Student: The target is an SgcJ/EcaC family oxidoreductase from a Betaproteobacteria bacterium, possibly just one domain of it: MSAFREALGRHLLAIEERDLDALAATVAPDGVLLVMADGRLVRSTEEFLRTHREWFAMKNWRLEVKPVHVYESAALGVALLHLEYREHPPDRPPTRQLSLLTLVFQNRNGKWLMFQDQNTPIQK

The starting minibinder is: SMTSEERLAAASDLLFEVYLELKKAQRRGVDPEEVERMARRFDRLYSWFEDLEERGADSDEIKRLSRALEALLKEIKDLLERQRRAQ

This is the structural model for those sequences.
């Protein structure tokens, strides 16, 4: 696997494991842009990590990730991923949400860091 | 009617999916001998993909690789599901 694909893998595994430190190691420390499914924007790495810390603390969700397409150049790596997000709070029926996730990584002297995370909801 | 190039690209995406699921199983560390056998199968399939990519193989050969990757993917996902239920 390429260095980009390995970094992408570490990023996705960190989410699977709810490991904030592992996630932070794959993210650009000087800034990221997160586009949320509802159109809200997160414009800093600090806020990105705070949002993910809060999310990782929640226990009643699972995320399934399926790669749709992975593009790589010398400078940029782009992954399009199909997400299936399920929640089952103890006091409510389970819910299921589908979306496409785009992650963009930049090569910084051989270290691949995510700097843009964009969510596109799938509606039926 | 996908082209051979389109099939090879789809196989590459499938290889990455298998890689991800295999890494999940390796990090859990519960079934180390079974996971190591799956890792050796992945390495062989990855080598096969590289050979097909270099030779410009026809669609039927690429389809056979994809079916082998799908079979391995299913086995890994079944293992991960068993491990999840056992915790």
């Amino acid at each position: 696997m390429s260095a980009f694909r390995e970094a992408l893998g570490r990023h996705l595994l960190a989410i699977e494991e709810r490991d904030l430190d592992a996630l932070a190691a794959t993210v650009a420390p000087d800034g990221v842009l997160l586009v949320m499914a509802d159109g809200r924007l997160v414009r800093s790495t600090e806020e990105f990590l705070r949002t993910h810390r809060e999310w990782f603390a929640m226990k009643n969700w699972r995320l399934e990730v399926k790669p749709v397409h992975v593009y790589e150049s010398a400078a940029l790596g782009v992954a399009l991923l199909h997400l299936e997000y399920r929640e089952h709070p103890p006091d409510r029926p389970p819910t299921r949400q589908l979306s496409l996730l785009t992650l963009v990584f930049q090569n910084r002297n051989g270290k691949w860091l995510m700097f843009q995370d964009q969510n596109t909801p799938i509606q039926k | 009617s996908m082209t051979s190039e389109e099939r090879l690209a789809a196989a590459s995406d499938l290889l990455f999916e298998v890689y991800l699921e295999l890494k999940k199983a390796q990090r859990r560390g519960v079934d180390p001998e079974e996971v190591e056998r799956m890792a050796r199968r992945f390495d062989r399939l990855y080598s096969w993909f590289e050979d097909l990519e270099e030779r410009g193989a026809d669609s039927d050969e690429i389809k056979r690789l994809s079916r082998a990757l799908e079979a391995l993917l299913k086995e890994i996902k079944d293992l991960l599901e068993r491990q999840r239920r056992a915790q």

Where do they meet?

Tutor: The site spans the target's N-terminal M1, a helical stretch from R5 to E17, and strand residues from R62 to V70. The binder faces it mainly with helix 1. All structures and outcomes here are computational predictions, with no binding measured.

Student: The first candidate is F16->I. The binder's F16 rests against the target's R5, L8 and P67. How does it fare?

Tutor: It ranks far lower than the start, with no reliable placement on the target. Isoleucine is hydrophobic too, but probably cannot cover the same surface as a flat aromatic ring.

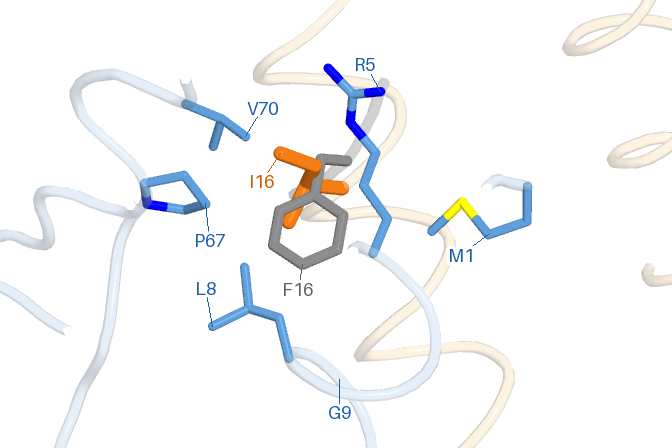
F16->I near the target's R5, L8 and P67, with the old side chain gray, the new one orange and target residues blue. The close-ups each come from a single predicted structure, whose polar contacts are dashed; the discussion ignores those that don't recur across predictions.

Student: What about L15->F? The binder's leucine, also on helix 1, touches the target's M1.

Tutor: That is predicted to be strongly deleterious, and the binding arrangement becomes uncertain. There may be too little room for a rigid ring.

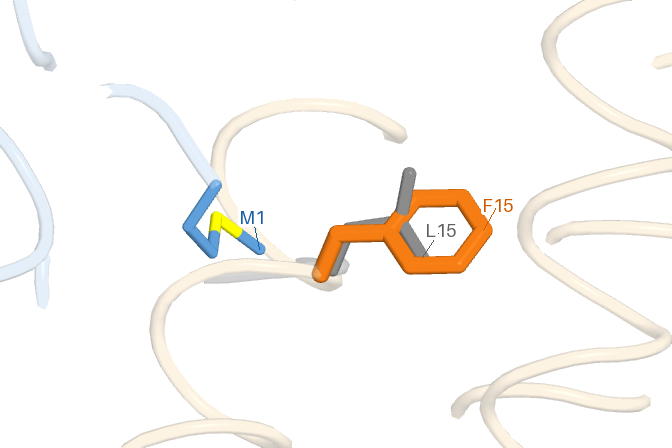
L15->F, overlaid on the earlier pose, beside the target's M1.

Student: The binder's E17, on helix 1, forms a salt bridge with the target's K66 and leans on P67. What does E17->M do?

Tutor: It is computed to be unfavorable. Methionine keeps the P67 contact but cannot pair with K66. The binder's R27 gains a salt bridge to the target's D19, while its D13 loses a hydrogen bond to the V70 backbone and its L20 leaves L12. The cost may come from this wider shift.

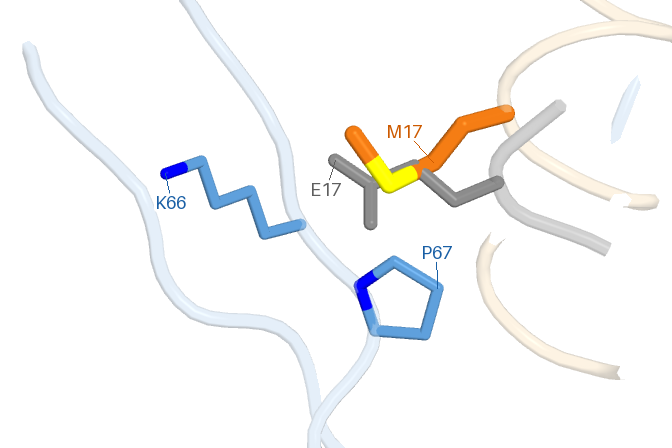
E17->M with the target's K66 and P67.

Student: Further along helix 1, K24 lies against the target's L13 and E16, forming a salt bridge with the latter. What happens with K24->G?

Tutor: It is expected to reduce affinity sharply, and no convincing complex emerges. Glycine offers neither the charge nor the hydrocarbon stem, and it may also loosen the helix.

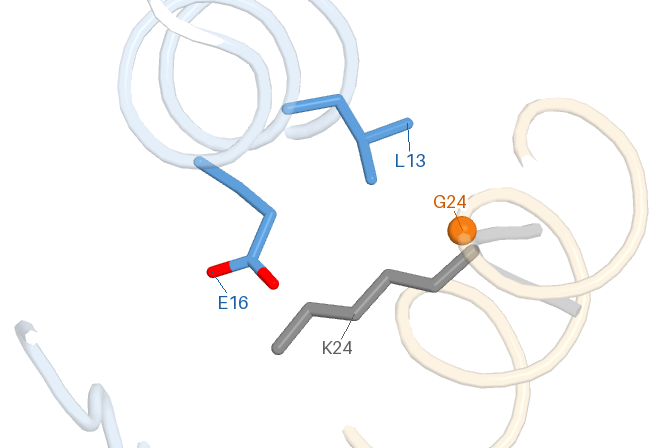
K24->G, overlaid on the earlier pose, with the target's L13 and E16.

Student: And E17->G, at the binder glutamate that meets the target's K66 and P67?

Tutor: It is predicted to be neutral, so the start remains the current lead. Glycine only grazes P67, and the binder's L20 now contacts that proline, perhaps compensating. The K66 salt bridge appears dispensable.

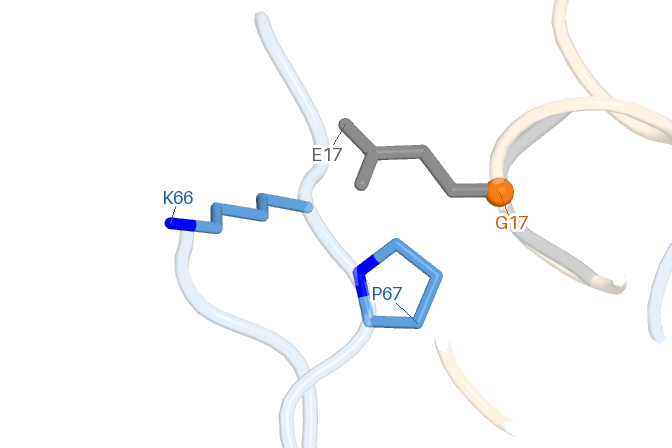
E17->G beside the target's K66 and P67.

Student: E17->D keeps the charge facing the target's K66 and shortens the side chain over P67. What is the result?

Tutor: It ranks far lower, without a trustworthy pose. Aspartate may hold its charge awkwardly close to the backbone. Lost reach alone cannot be the reason, given glycine's result.

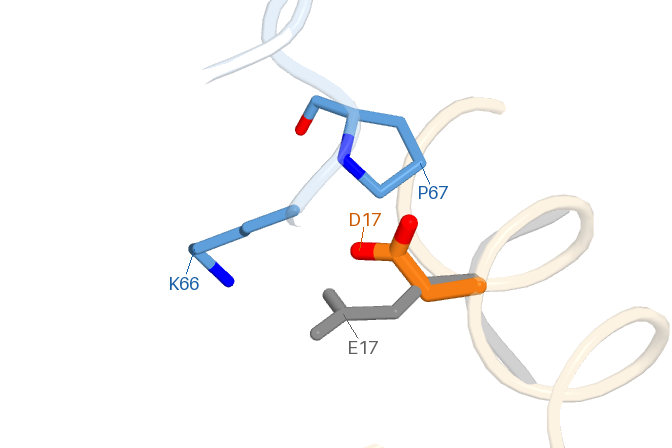
E17->D, overlaid on the earlier pose, with the target's K66 and P67.

Student: On helix 3, the binder's R84 sits near the target's R62, another positive charge. How does R84->K do?

Tutor: It is predicted to be severely damaging, leaving the binder's position unresolved. Both residues are positive, so the contacts do not explain the drop.

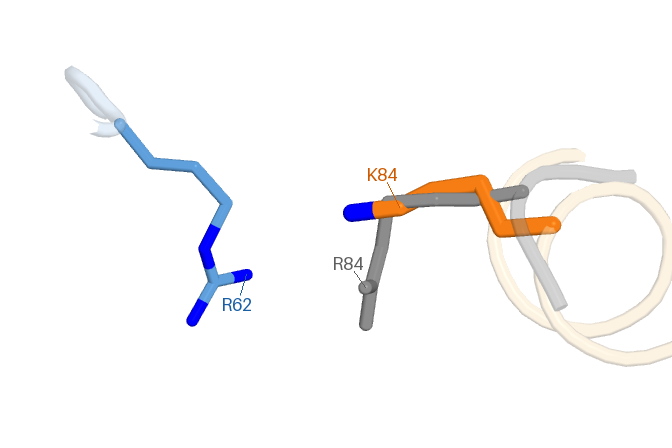
R84->K, overlaid on the earlier pose, near the target's R62.

Student: Next come L15->A, E17->Q and L20->E together. The old helix 1 residues touch the target's M1, its K66 and P67, and its L12, respectively.

Tutor: The combination is computed to be highly unfavorable, with no dependable docking. Putting a charge against L12 could be costly, as could trimming the M1 contact, but the swaps cannot be separated.

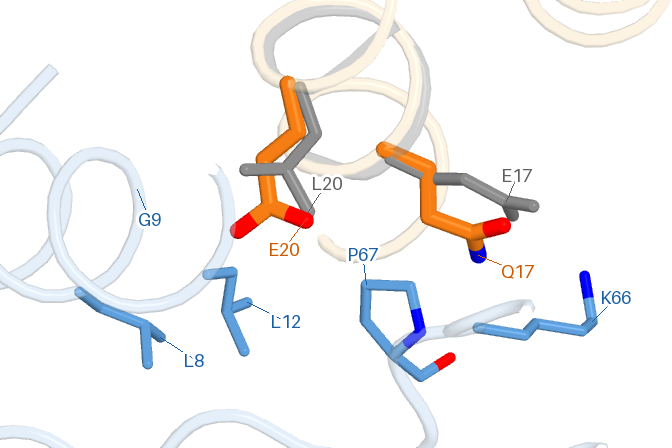
L20->E and E17->Q, overlaid on the earlier pose, near the target's L12, K66 and P67.

Student: What about E17->K, reversing the binder's charge beside the target's K66 and P67?

Tutor: Affinity is expected to fall steeply, and the model cannot settle on a pose. Repulsion from K66 is plausible, though aspartate shows that charge is not the only concern here.

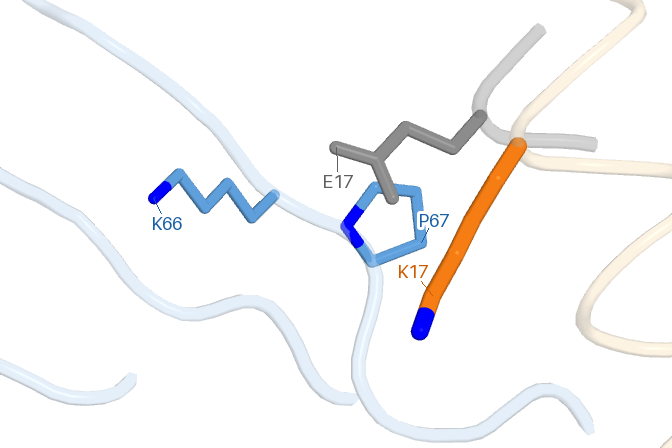
E17->K with the target's K66 and P67.

Student: Another candidate combines F16->I, K23->I and R84->Y. In the binder, F16 covers the target's R5, L8 and P67, K23 brushes L13, and R84 neighbors R62.

Tutor: It ranks far below the current lead and has no credible placement. F16->I does that alone, so we learn little about the other swaps.

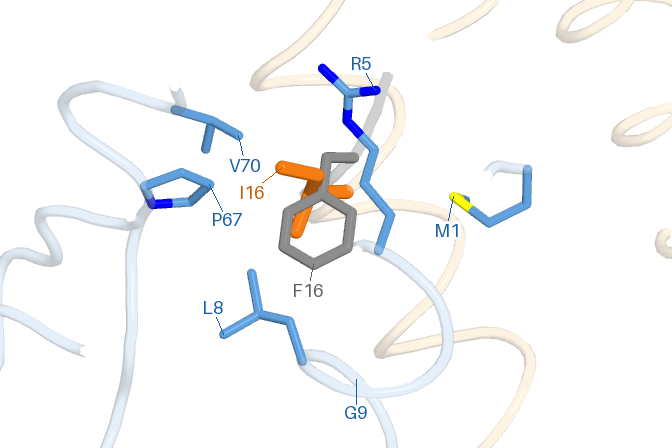
F16->I among the target's R5, L8, P67 and V70.

Student: And F16->L with R28->N and Y46->F? Besides the F16 patch, that involves the binder's R28, which skims the target's E16, and Y46 on helix 2, which touches M1.

Tutor: The set is predicted to be very deleterious, and the complex is poorly defined. Losing the ring at binder position 16 is a reasonable suspect, although the other swaps may contribute.

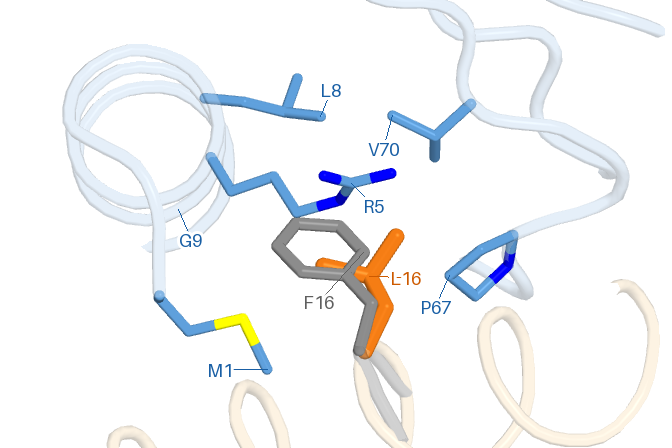
F16->L, overlaid on the earlier pose, near the target's R5, L8 and P67.

Student: What does E17->N give, in place of the binder's contacts with K66 and P67 on the target?

Tutor: It ranks lower. Asparagine touches P67 without the salt bridge, and the binder's S12 gains a hydrogen bond to the target's R5. These contacts do not explain why it trails glycine.

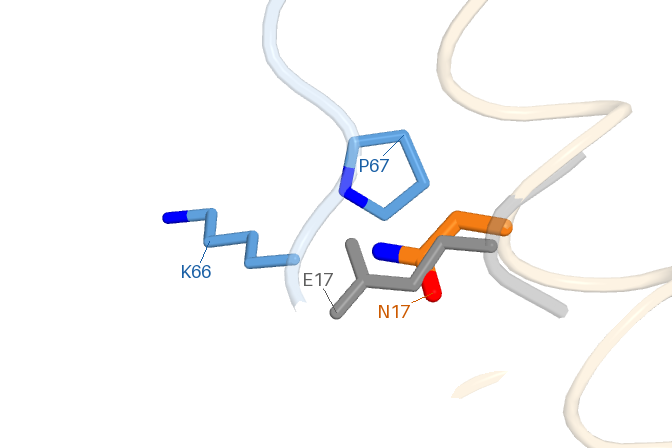
E17->N beside the target's K66 and P67.

Student: R84->I removes the binder's positive charge near the target's R62. What follows?

Tutor: It is predicted to be tolerated, ranking about level, and the current lead stays. Isoleucine hardly reaches R62, while the binder's D13 gains a hydrogen bond to H69 and its L20 meets P67. Any repulsion from R62 seems to cost little.

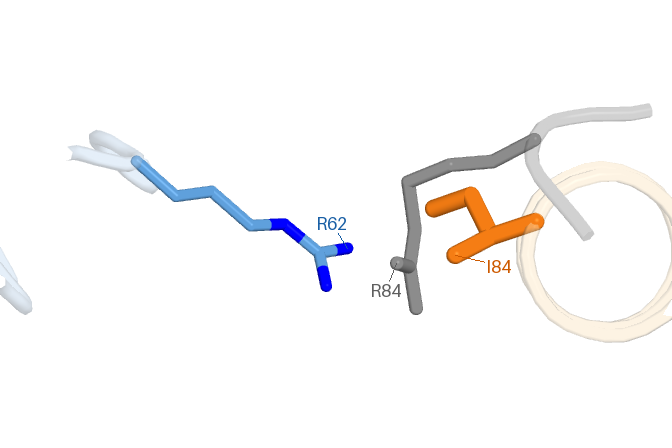
R84->I near the target's R62.

Student: The binder's R27, late in helix 1, lies against the target's E17 and forms a salt bridge with it. What about R27->H?

Tutor: That is computed to be strongly unfavorable, with no clear binding mode. Histidine is shorter and mostly uncharged, so it may suit this acidic edge poorly.

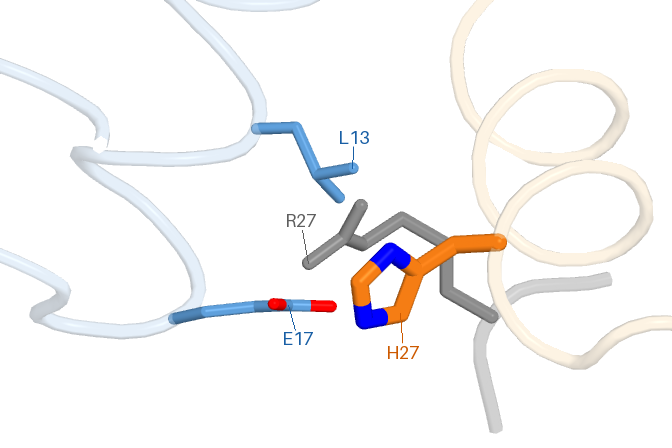
R27->H with the target's L13 and E17.

Student: Now D13->Q, F16->W and F42->L. The binder's D13 touches the target's H69 and hydrogen-bonds to the V70 backbone, F16 covers R5, L8 and P67, and F42 on helix 2 grazes M1.

Tutor: Together they are expected to reduce affinity greatly, and the pose is unreliable. Tryptophan might be too bulky, or glutamine might disturb the strand contact. Neither is isolated.

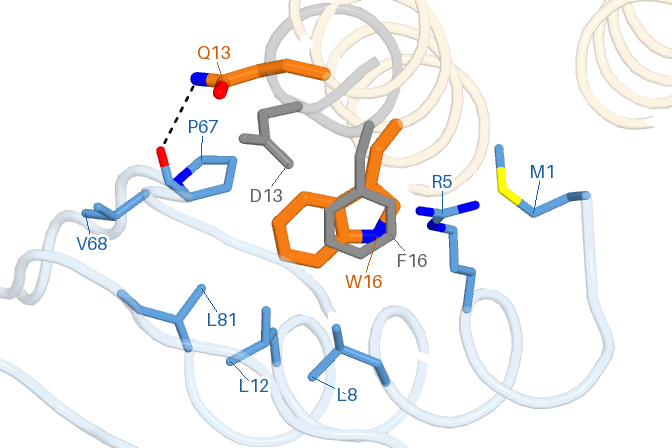
F16->W and D13->Q near the target's R5, L8, P67 and V68.

Student: What about K77->L? That lysine is on the binder's helix 3 and has no lasting contact with the target.

Tutor: It is predicted to be beneficial and becomes the current lead. Leucine makes no lasting contact either, but the binder's D13 gains a hydrogen bond to the target's H69, L20 reaches L13, and R84 rests against R62. The effect is presumably indirect, perhaps through steadier packing of the binder's helices.

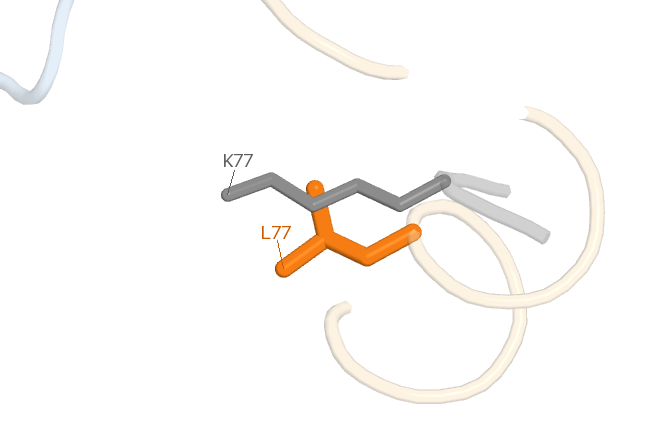
K77->L, with no target residue close enough to draw.

Student: On that background come F16->L, Y19->L and R27->Y. The binder's F16 now touches the target's R5, L8, G9, L12 and P67. Y19 meets M1, and R27 touches L13 while pairing with the target's E17.

Tutor: This ranks far lower, with no convincing placement. Removing aromatic rings and a salt bridge at once could cost both packing and attraction, but the blame cannot be divided.

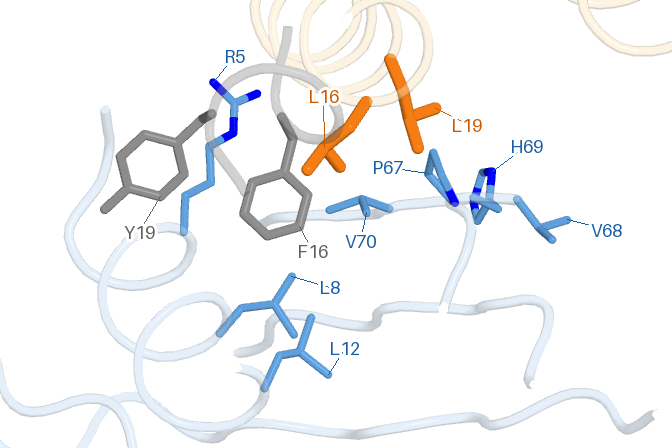
F16->L and Y19->L near the target's R5, L8, L12 and P67.

Student: And E17->R, K23->L and Y46->R? In the current lead, E17 meets the target's K66 and P67, K23 touches L13, and Y46 lies on M1 and hydrogen-bonds to its backbone.

Tutor: They are predicted to be highly damaging, leaving the docking uncertain. Arginine facing K66 echoes the lysine result, though losing the tyrosine could matter too.

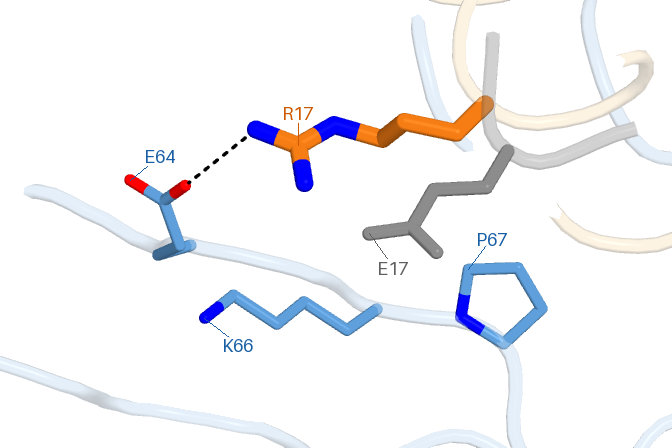
E17->R near the target's E64, K66 and P67.

Student: What about L20->Y, R27->K and D58->T? The binder's L20 touches the target's L12 and L13, R27 contacts L13 and the target's E17, and D58 is in a loop with no persistent target contact.

Tutor: This candidate is predicted to be advantageous and becomes the current lead. Y20 lies across the target's G9, L12, L13 and E16, hydrogen-bonding to E16 and the backbone of L12 and L13. K27 keeps the L13 contact but not the salt bridge, and T58 stays off the interface.

The binder's R28 switches its salt bridge from the target's E16 to E17, F16 reaches V70, and Y19 reaches E6. Meanwhile, K23 leaves L13, and K24 no longer packs against E16 but still pairs with it. Tyrosine's ring and hydroxyl seem suited to this partly hydrophobic, partly polar surface, but no swap can take sole credit.

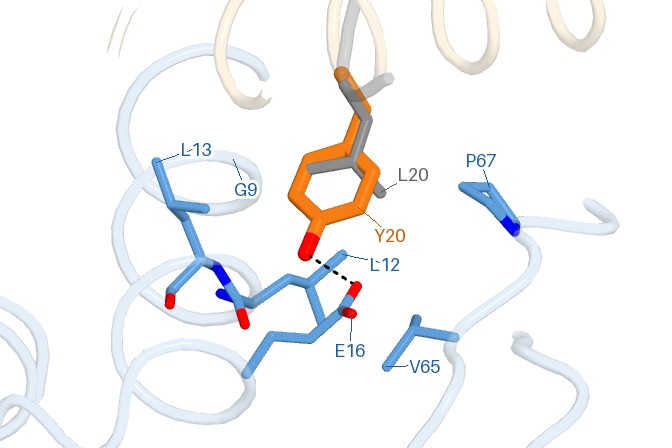
L20->Y with the target's G9, L12, L13 and E16.

Student: Which design is best overall?

Tutor: That last one, carrying K77->L, L20->Y, R27->K and D58->T. It ranks far higher than the start and has a confidently predicted interface: SMTSEERLAAASDLLFEVYYELKKAQKRGVDPEEVERMARRFDRLYSWFEDLEERGATSDEIKRLSRALEALLKEILDLLERQRRAQ

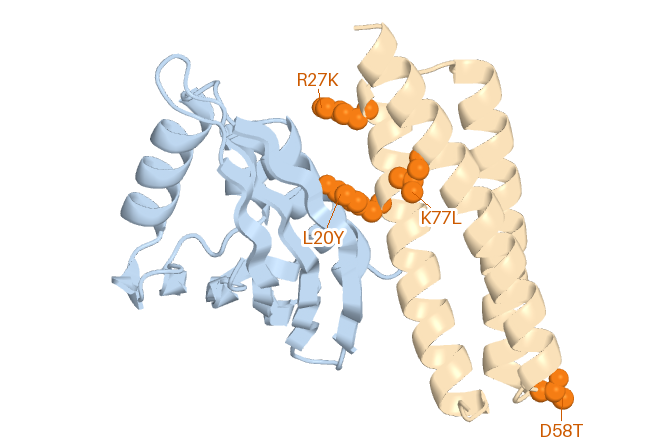
The final complex, with the target pale blue, the binder pale orange and side chains that differ from the start as orange spheres.

Student: So what does this target want from a binder?

Tutor: The predictions favor a helix with phenylalanine at binder position 16, over the target's R5, L8, L12, P67 and V70. The best design pairs it with tyrosine at 20, against the target's helix. At one end, the binder's D13 hydrogen-bonds to H69 and V70, while Y19 and Y46 cover M1. At the other, long positive side chains at 24, 27 and 28 meet the target's L13, E16 and E17. Binder position 17 accepts glutamate, which pairs with K66, or glycine. Away from the interface, leucine is favored over lysine at 77.

In the binder, the predictions argue against isoleucine at 16, phenylalanine at 15, glycine at 24, histidine at 27, and lysine, aspartate, methionine or asparagine at 17. Position 84 tolerates isoleucine but not lysine, so even a swap that preserves charge needs checking.